# Designing a nanobody against a bacterial DUF433 domain-containing protein

Target sequence: MEDLLNRITLNPDICHGKPTIRNKRYTVDLILDLLTSGMTEQEILEDYPALEREDIFACLAYAARLTRTKTYIKTA

Starting nanobody, numbered sequentially along its chain: EVQLVESGGGLVQPGRSLTLSCAASGFTISNRNLGWYRQAPGKQRELVAAIVRSNIYDADSVKGRFTISRDNAKNSIYLQMNSLRPEDTALYYCAARDGVLNKRYWGQGTQVTVSS

Predicted complex (target, then binder):
Amino acid sequence: MEDLLNRITLNPDICHGKPTIRNKRYTVDLILDLLTSGMTEQEILEDYPALEREDIFACLAYAARLTRTKTYIKTA
Amino acid sequence: EVQLVESGGGLVQPGRSLTLSCAASGFTISNRNLGWYRQAPGKQRELVAAIVRSNIYDADSVKGRFTISRDNAKNSIYLQMNSLRPEDTALYYCAARDGVLNKRYWGQGTQVTVSS
Repeated sequence: MEDLLNRITLNPDICHGKPTIRNKRYTVDLILDLLTSGMTEQEILEDYPALEREDIFACLAYAARLTRTKTYIKTA
Repeated sequence: EVQLVESGGGLVQPGRSLTLSCAASGFTISNRNLGWYRQAPGKQRELVAAIVRSNIYDADSVKGRFTISRDNAKNSIYLQMNSLRPEDTALYYCAARDGVLNKRYWGQGTQVTVSS
């Protein structure tokens, strides 16, 4: 869980400081929208080949953490 | 029966702009995951822009220069390409996912060449 959360980045210079994956321009909410649009993990990786399986799970872990605590912030 | 047909490619000078269009038939583009990809000679195909619900993605390689959009009334997808560079030279494809079967459809591609 915490190893996955290390993939989530908060960089004010990227995507207006929204949570992103590994300082890339993939926002957490983009990945969650891909899932809720009905795409499987495999289909997401086909369309977004720079993503890794663990990136998808990191977004889920981040969202799950937020439902338990609103103040959790990944540390370096 | 499902078709995506790209148009608007051509030869342009560096620093200029170009708008690509993609006309969809056989399905509606509303509520679909939509994307533009490109492939330059000797390189892997790369995703350059996408629409997923209200989320817009653009790749680092095109960082703020390319904007994907759609017009649901015309059932068409667009790519506005600004500040074109020679490295943007590629065959550009539009793509869409069928939400029910989750099958990806590709266009035939339109060539963009950026050269003096």

All structures and binding effects here are computed, so read them as predictions, not measurements.

## Contacts across the binding loops

Q: What verdict would you give N33I, V52F, D58R and R97S together?

A: Very unfavourable; predicted binding falls sharply, with no reliable pose. In the incumbent, the best design so far, Asn33 hydrogen-bonds to target Ser37, and Val52 rests against target Leu30, Asp33 and Leu34. Binder Asp58 pairs with target Arg25, and binder Arg97 with target Glu46 and Asp47. Crowding, charge reversal or lost polar bonds could each contribute.

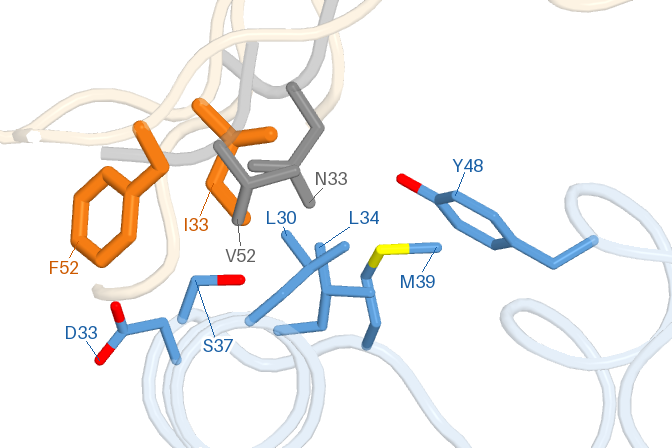
N33I and V52F, old side chains gray and new ones orange, with target residues including Leu30, Leu34 and Ser37 in blue. Here and below, any dashes link polar atoms that lie close in one sampled model; some don't hold up in repeat predictions, and the text doesn't count them.

Q: Would you expect the N55F, D58L, N102M, R104Y variant to bind less well than the incumbent?

A: No, comparable binding is predicted, and the incumbent stays. These positions give up polar bonds to target Asp33, Arg25, Glu43 and Asp47, respectively. The pose shifts, with Phe55 against target Leu30, Met102 against target Gly38, and Asn33 bonding to the target's Asp33 backbone. That rearrangement may offset the losses.

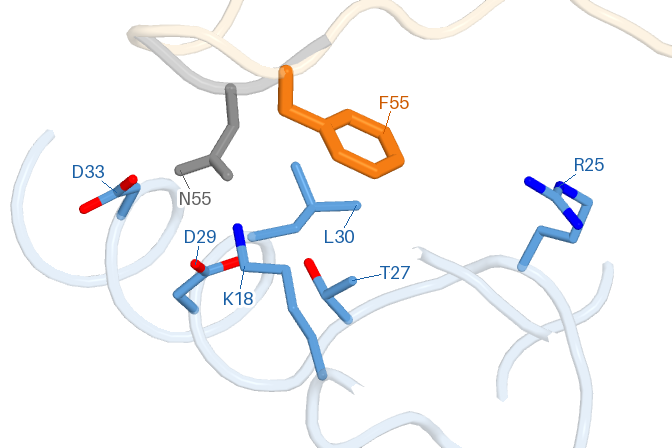
N55F with target Asp29, Leu30 and Asp33.

Q: Is complex formation favoured or disfavoured by D58L, R97S, N102V and R104E?

A: Strongly disfavoured in the prediction, which finds no dependable pose. The variant removes salt bridges to target Arg25, Glu46 and Asp47, and puts an acid where binder Arg104 meets Asp47. CDR3 probably becomes a poor match for this acidic patch.

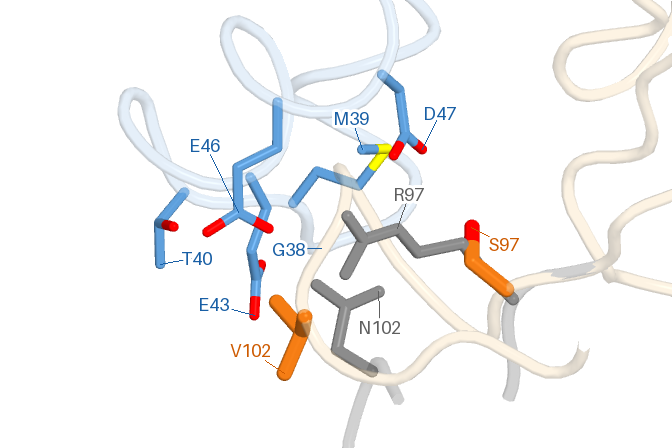
R97S and N102V laid onto the incumbent's pose, with target Glu43, Glu46 and Asp47.

Q: How would you judge N55H in CDR2?

A: Neutral; predicted binding is flat, so Asn55 stays. Histidine preserves the packing against target Leu30 and the hydrogen bond to target Asp33. It also reaches target Asp29, with no evident benefit.

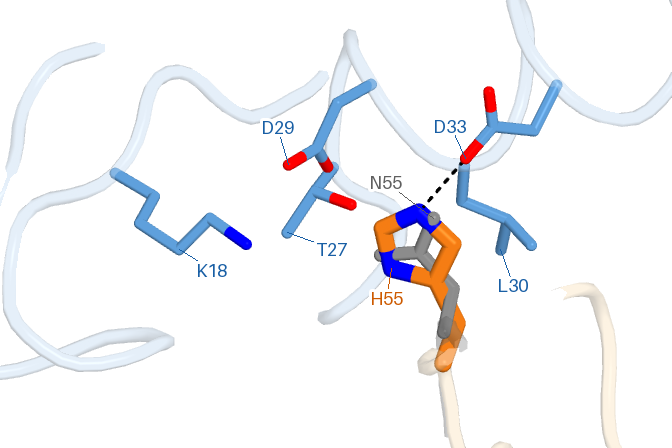
N55H with target Asp29, Leu30 and Asp33.

## CDR3 and the CDR2 packing surface

Q: Should R97Y with V100S, both in CDR3, bind less well than the incumbent?

A: No, better binding is predicted, and both substitutions carry forward. Arg97's salt bridges to target Glu46 and Asp47 give way to a tyrosine that lies against target Gly38 and Met39 and hydrogen-bonds to the Gly38 backbone. Glycine leaves its backbone accessible, which may suit a flat ring. Position 100 has no lasting contact either way, so Tyr97 is the likelier cause, though it is not tested alone.

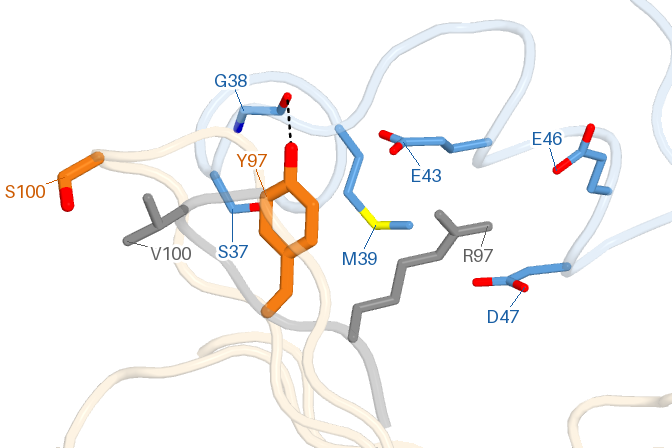
R97Y and V100S with target Gly38, Met39 and Glu43.

Q: Do R53I, Y57R, A59Y and Y97L favour or disfavour the complex?

A: They strongly disfavour it in the model, leaving the pose unresolved. Isoleucine cannot reproduce Arg53's bonds to target Asp33 and Thr36. The binder also loses the rings facing target Tyr26 and Tyr48 (Tyr57) and Gly38 and Met39 (Tyr97), while position 59 grows beside target Arg25. The effects cannot be separated.

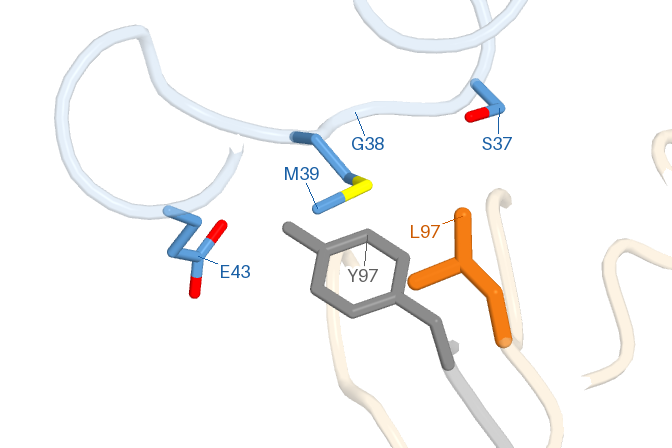
Y97L with target Gly38, Met39 and Glu43.

Q: What is your verdict on T28S, N31D, I56L and Y57F?

A: Favourable; predicted binding rises, and all four join the incumbent. Binder positions 28 and 31 in CDR1 and 56 in CDR2 make no persistent contact before or after. Phe57 sits against target Tyr26 and Tyr48 just as tyrosine does, so the hydroxyl seems dispensable. The contacts do not explain the gain.

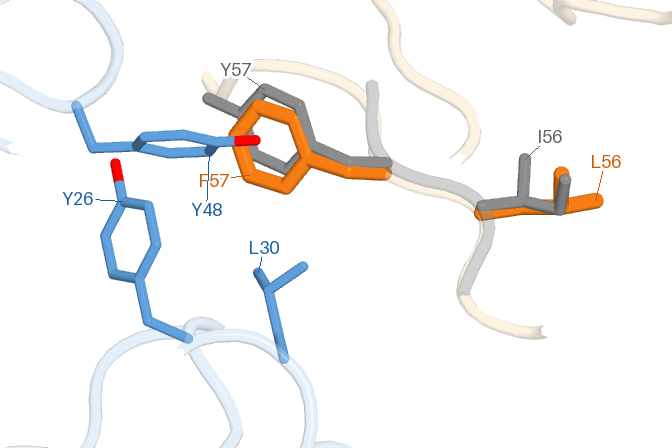
Y57F and I56L with target Tyr26, Leu30 and Tyr48.

Q: Would you anticipate weaker binding from V52L, N55K, Y97N and N102Y?

A: Yes, much weaker binding is predicted. Lys55 gains salt bridges to target Asp29 and Asp33, but Leu52 loses target Leu30, Asn97 only grazes the patch tyrosine covers, and Tyr102 merely brushes target Gly38. Hydrogen bonds to target Thr36 and Ser37 also disappear. New charge pairs apparently cannot repay a poorer overall fit.

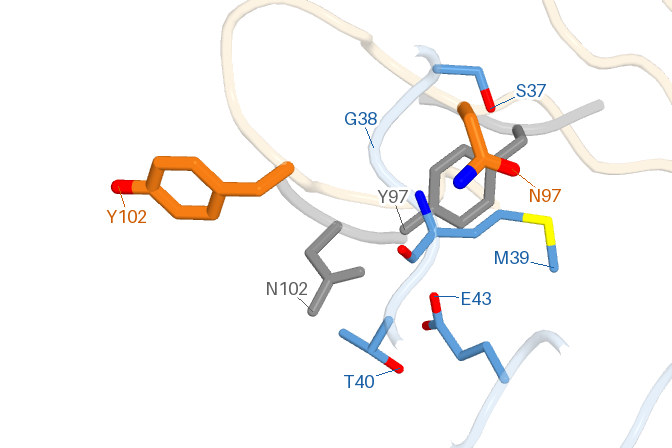
Y97N and N102Y with target Gly38, Met39 and Glu43.

## Around target Arg25, Glu43 and Asp47

Q: Is complex formation favoured or disfavoured by D58T in CDR2?

A: Disfavoured, by prediction. Thr58 keeps the backbone hydrogen bond to target Arg25 but, being uncharged, loses the salt bridge. Binder Tyr97 also lets go of target Glu43, so the cost may not be wholly local.

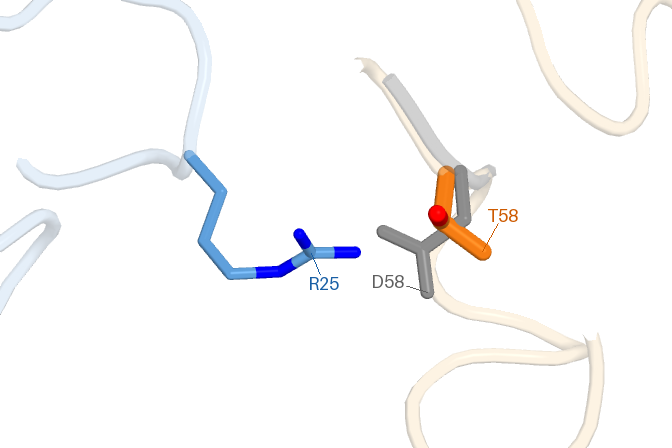
D58T with target Arg25.

Q: How would you rate D58Y, A59Q, Y97S and R104H?

A: Very unfavourable; computed binding drops steeply and no credible pose emerges. The charges that pair with target Arg25 and Asp47 go, as does the ring covering target Gly38 and Met39. Binder Ala59 only skims Arg25, and glutamine's effect there is unclear.

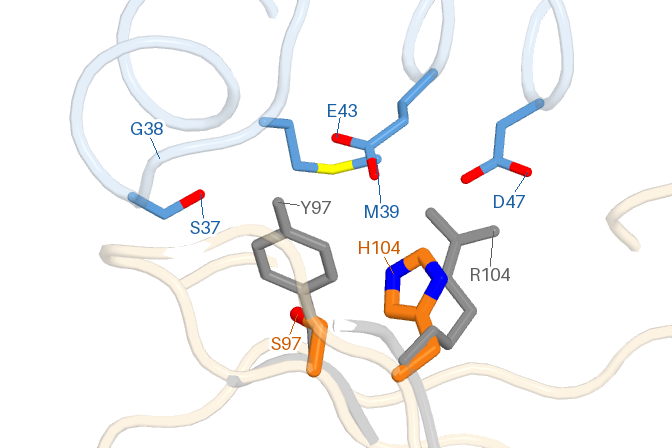
Y97S and R104H laid onto the incumbent's pose, with target Gly38, Met39 and Asp47.

Q: Would R104Q alone bind less well than the incumbent?

A: Yes, far weaker binding is predicted, without a trustworthy pose. Glutamine can hydrogen-bond but cannot replace Arg104's salt bridge to target Asp47. This pose seems to depend on that pair; the earlier variant that tolerates R104Y has other substitutions and sits differently.

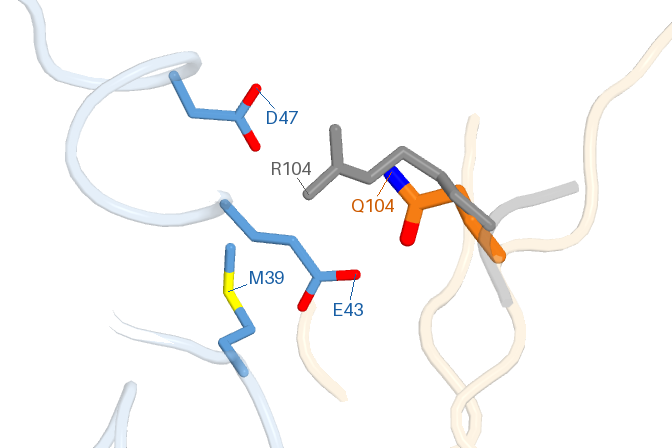
R104Q with target Met39, Glu43 and Asp47.

Q: Does Y97E favour or disfavour the complex?

A: It strongly disfavours it in the model, which cannot place the binder reliably. In the incumbent, Tyr97 covers target Gly38, Met39 and Glu43, hydrogen-bonding to Gly38 and Glu43. Glutamate removes the ring and probably repels Glu43.

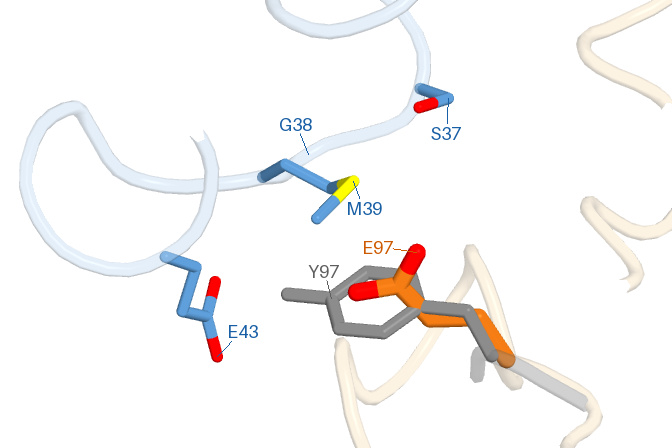
Y97E laid onto the incumbent's pose, with target Gly38, Met39 and Glu43.

## Around target Tyr26 and Tyr48

Q: What verdict would you give F57M?

A: Neutral; predicted binding holds level, and Phe57 stays. Methionine loses target Tyr26 but still leans on target Tyr48, suggesting that a flexible hydrophobic chain can stand in for the ring.

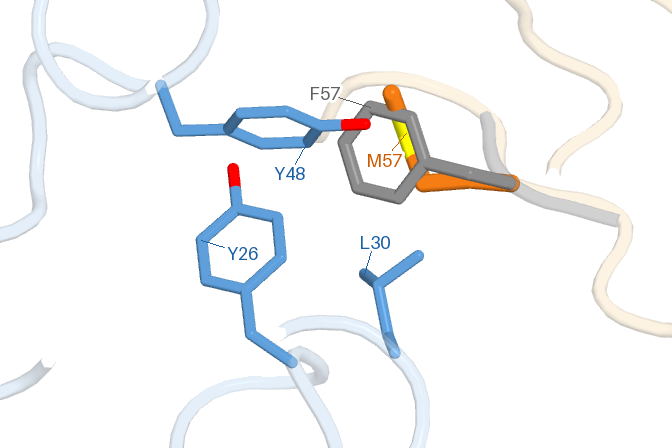
F57M with target Tyr26, Leu30 and Tyr48.

Q: Would you expect F57P with N102D to weaken binding?

A: Yes, a large loss is predicted. Pro57 trades target Tyr26 for Leu30 while keeping Tyr48, and binder Arg53 and Asn55 lose hydrogen bonds to target Thr36 and Asp33, perhaps because proline distorts CDR2. Meanwhile, Asp102 turns a glancing contact with target Glu43 into a meeting of like charges. Either substitution could be responsible.

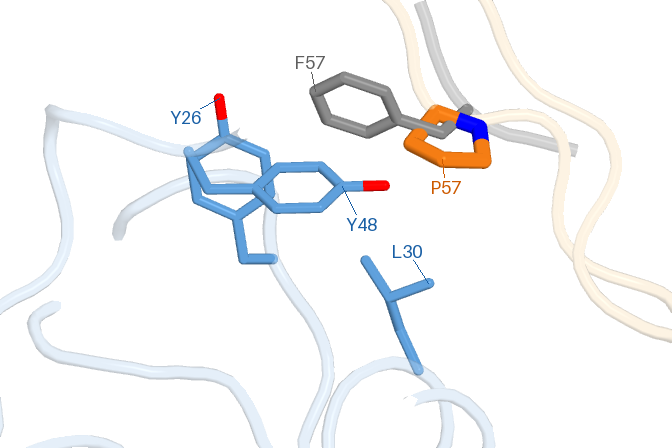
F57P with target Tyr26, Leu30 and Tyr48.

Q: Is the complex favoured or disfavoured by S28T, N33F, F57Y and D58E?

A: Strongly disfavoured, as computed. Thr28 remains out of steady contact, and Tyr57 keeps both target tyrosines. Phe33 exchanges the hydrogen bond to target Ser37 for packing against target Leu34 and Met39, while Glu58 disengages from target Arg25. Binder Asp60 and Lys63 lose contacts with Arg25 too, and Val52 leaves target Leu30. Added bulk at 33 or 58 may unseat these neighbours.

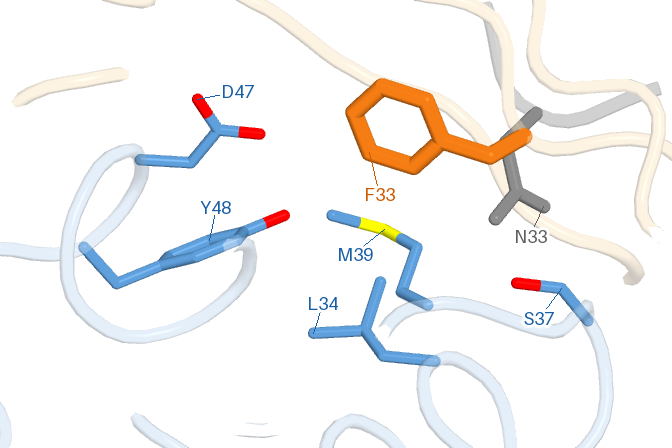
N33F with target Leu34, Ser37 and Met39.

## From target Arg25 to the Gly38 loop

Q: How would you judge D58F?

A: Unfavourable; predicted binding goes down. Phenylalanine loses both the salt bridge and the backbone hydrogen bond to target Arg25 and finds no stable replacement. Together with D58T, this suggests that the aspartate's charge matters.

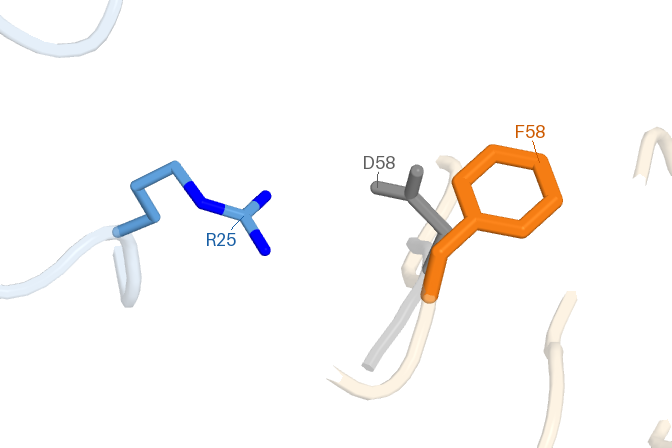
D58F with target Arg25.

Q: Should D58E with Y97R bind less well than the incumbent?

A: Yes, weaker binding is predicted. Glu58 keeps the charge yet again fails to hold target Arg25, so length may matter too. Arg97 touches target Met39 and forms a salt bridge with target Glu43, but lacks tyrosine's hold on target Gly38. Each substitution's share is unknown.

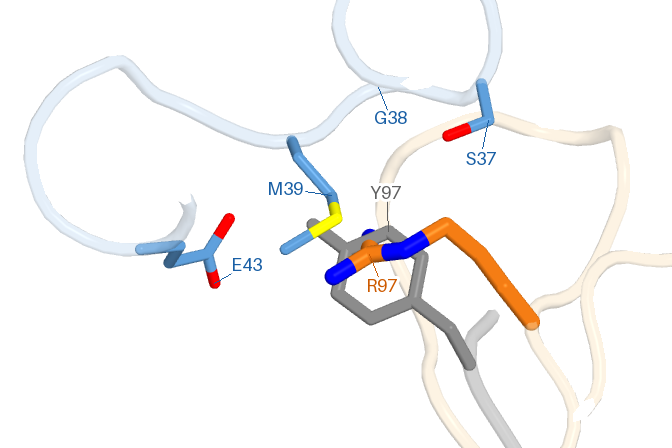
Y97R with target Gly38, Met39 and Glu43.

Q: Is complex formation favoured or disfavoured by N102K in CDR3?

A: Favoured in the prediction, and this variant becomes the incumbent. Asn102 only brushes target Gly38, Thr40 and Glu43, whereas lysine settles against Gly38 and hydrogen-bonds to its backbone. Longer reach probably helps. Positive charge may also suit the acidic surroundings, although no salt bridge appears.

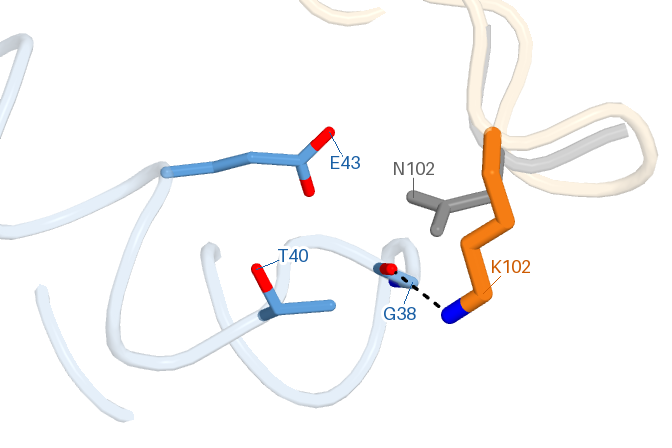
N102K with target Gly38, Thr40 and Glu43.

Q: What is your verdict on A50K, F57M, Y97M and R104G?

A: Unfavourable; predicted binding declines. Where Ala50 grazes target Tyr48, Lys50 meets target Leu34 and takes over the Asp47 salt bridge lost with Arg104, possibly cushioning that loss. Met57 keeps target Tyr26 but swaps Tyr48 for Arg25. Met97 has no lasting contact, and Lys102 loses its bond to target Gly38. New hydrogen bonds to target Tyr26 and Glu43 apparently do not compensate.

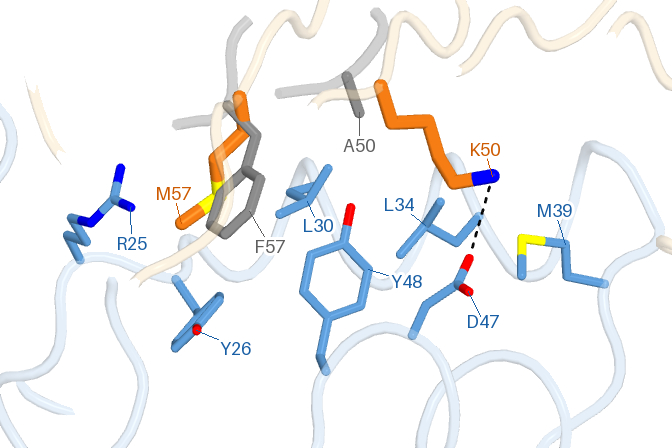
F57M and A50K with target Tyr26, Leu34, Asp47 and Tyr48.

## The interface as a whole

The best design carries T28S, N31D, I56L, Y57F, R97Y, V100S and N102K. It is predicted to bind far better than the start, with moderate confidence in the modelled interface.

Its sequence: EVQLVESGGGLVQPGRSLTLSCAASGFSISDRNLGWYRQAPGKQRELVAAIVRSNLFDADSVKGRFTISRDNAKNSIYLQMNSLRPEDTALYYCAAYDGSLKKRYWGQGTQVTVSS

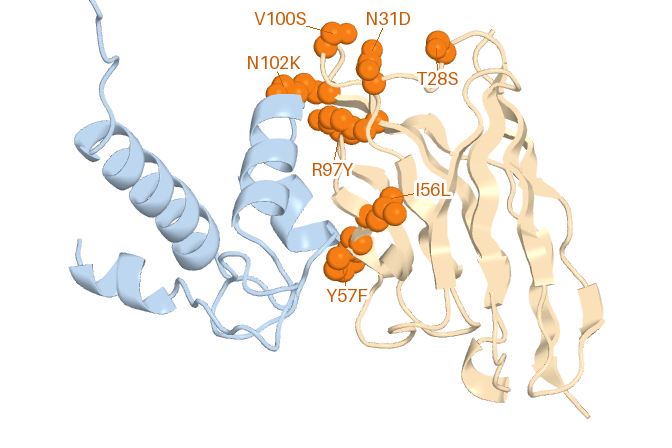
The final complex, with the target pale blue, the binder pale orange and side chains that differ from the start as orange spheres.

In CDR3, the predictions favour a tyrosine at 97 to cover target Gly38, Met39 and Glu43, and a long hydrogen-bond donor, lysine, at 102 to reach the Gly38 backbone. They also favour keeping the charge pairs of binder Arg104 with target Asp47 and binder Asp58 with target Arg25.

Hydrophobic contact comes from compact Val52 against target Leu30 and Leu34, and from Phe57 against the target's Tyr26 and Tyr48; methionine does about as well at 57. Binder Asn33, Arg53 and Asn55 supply polar bonds to target Ser37, Thr36 and Asp33, with histidine tolerated at 55. Evidence for positions 33, 52 and 53 comes only from combined substitutions. Framework Tyr37, Leu47 and Asp60 also touch the target but are untested.

The predictions argue against an acid at 97 or removing the charge at 58 or 104 without compensation. Less certainly, they discourage acids at 102 and 104, glutamate at 58, proline at 57, and extra bulk at 33 or 52.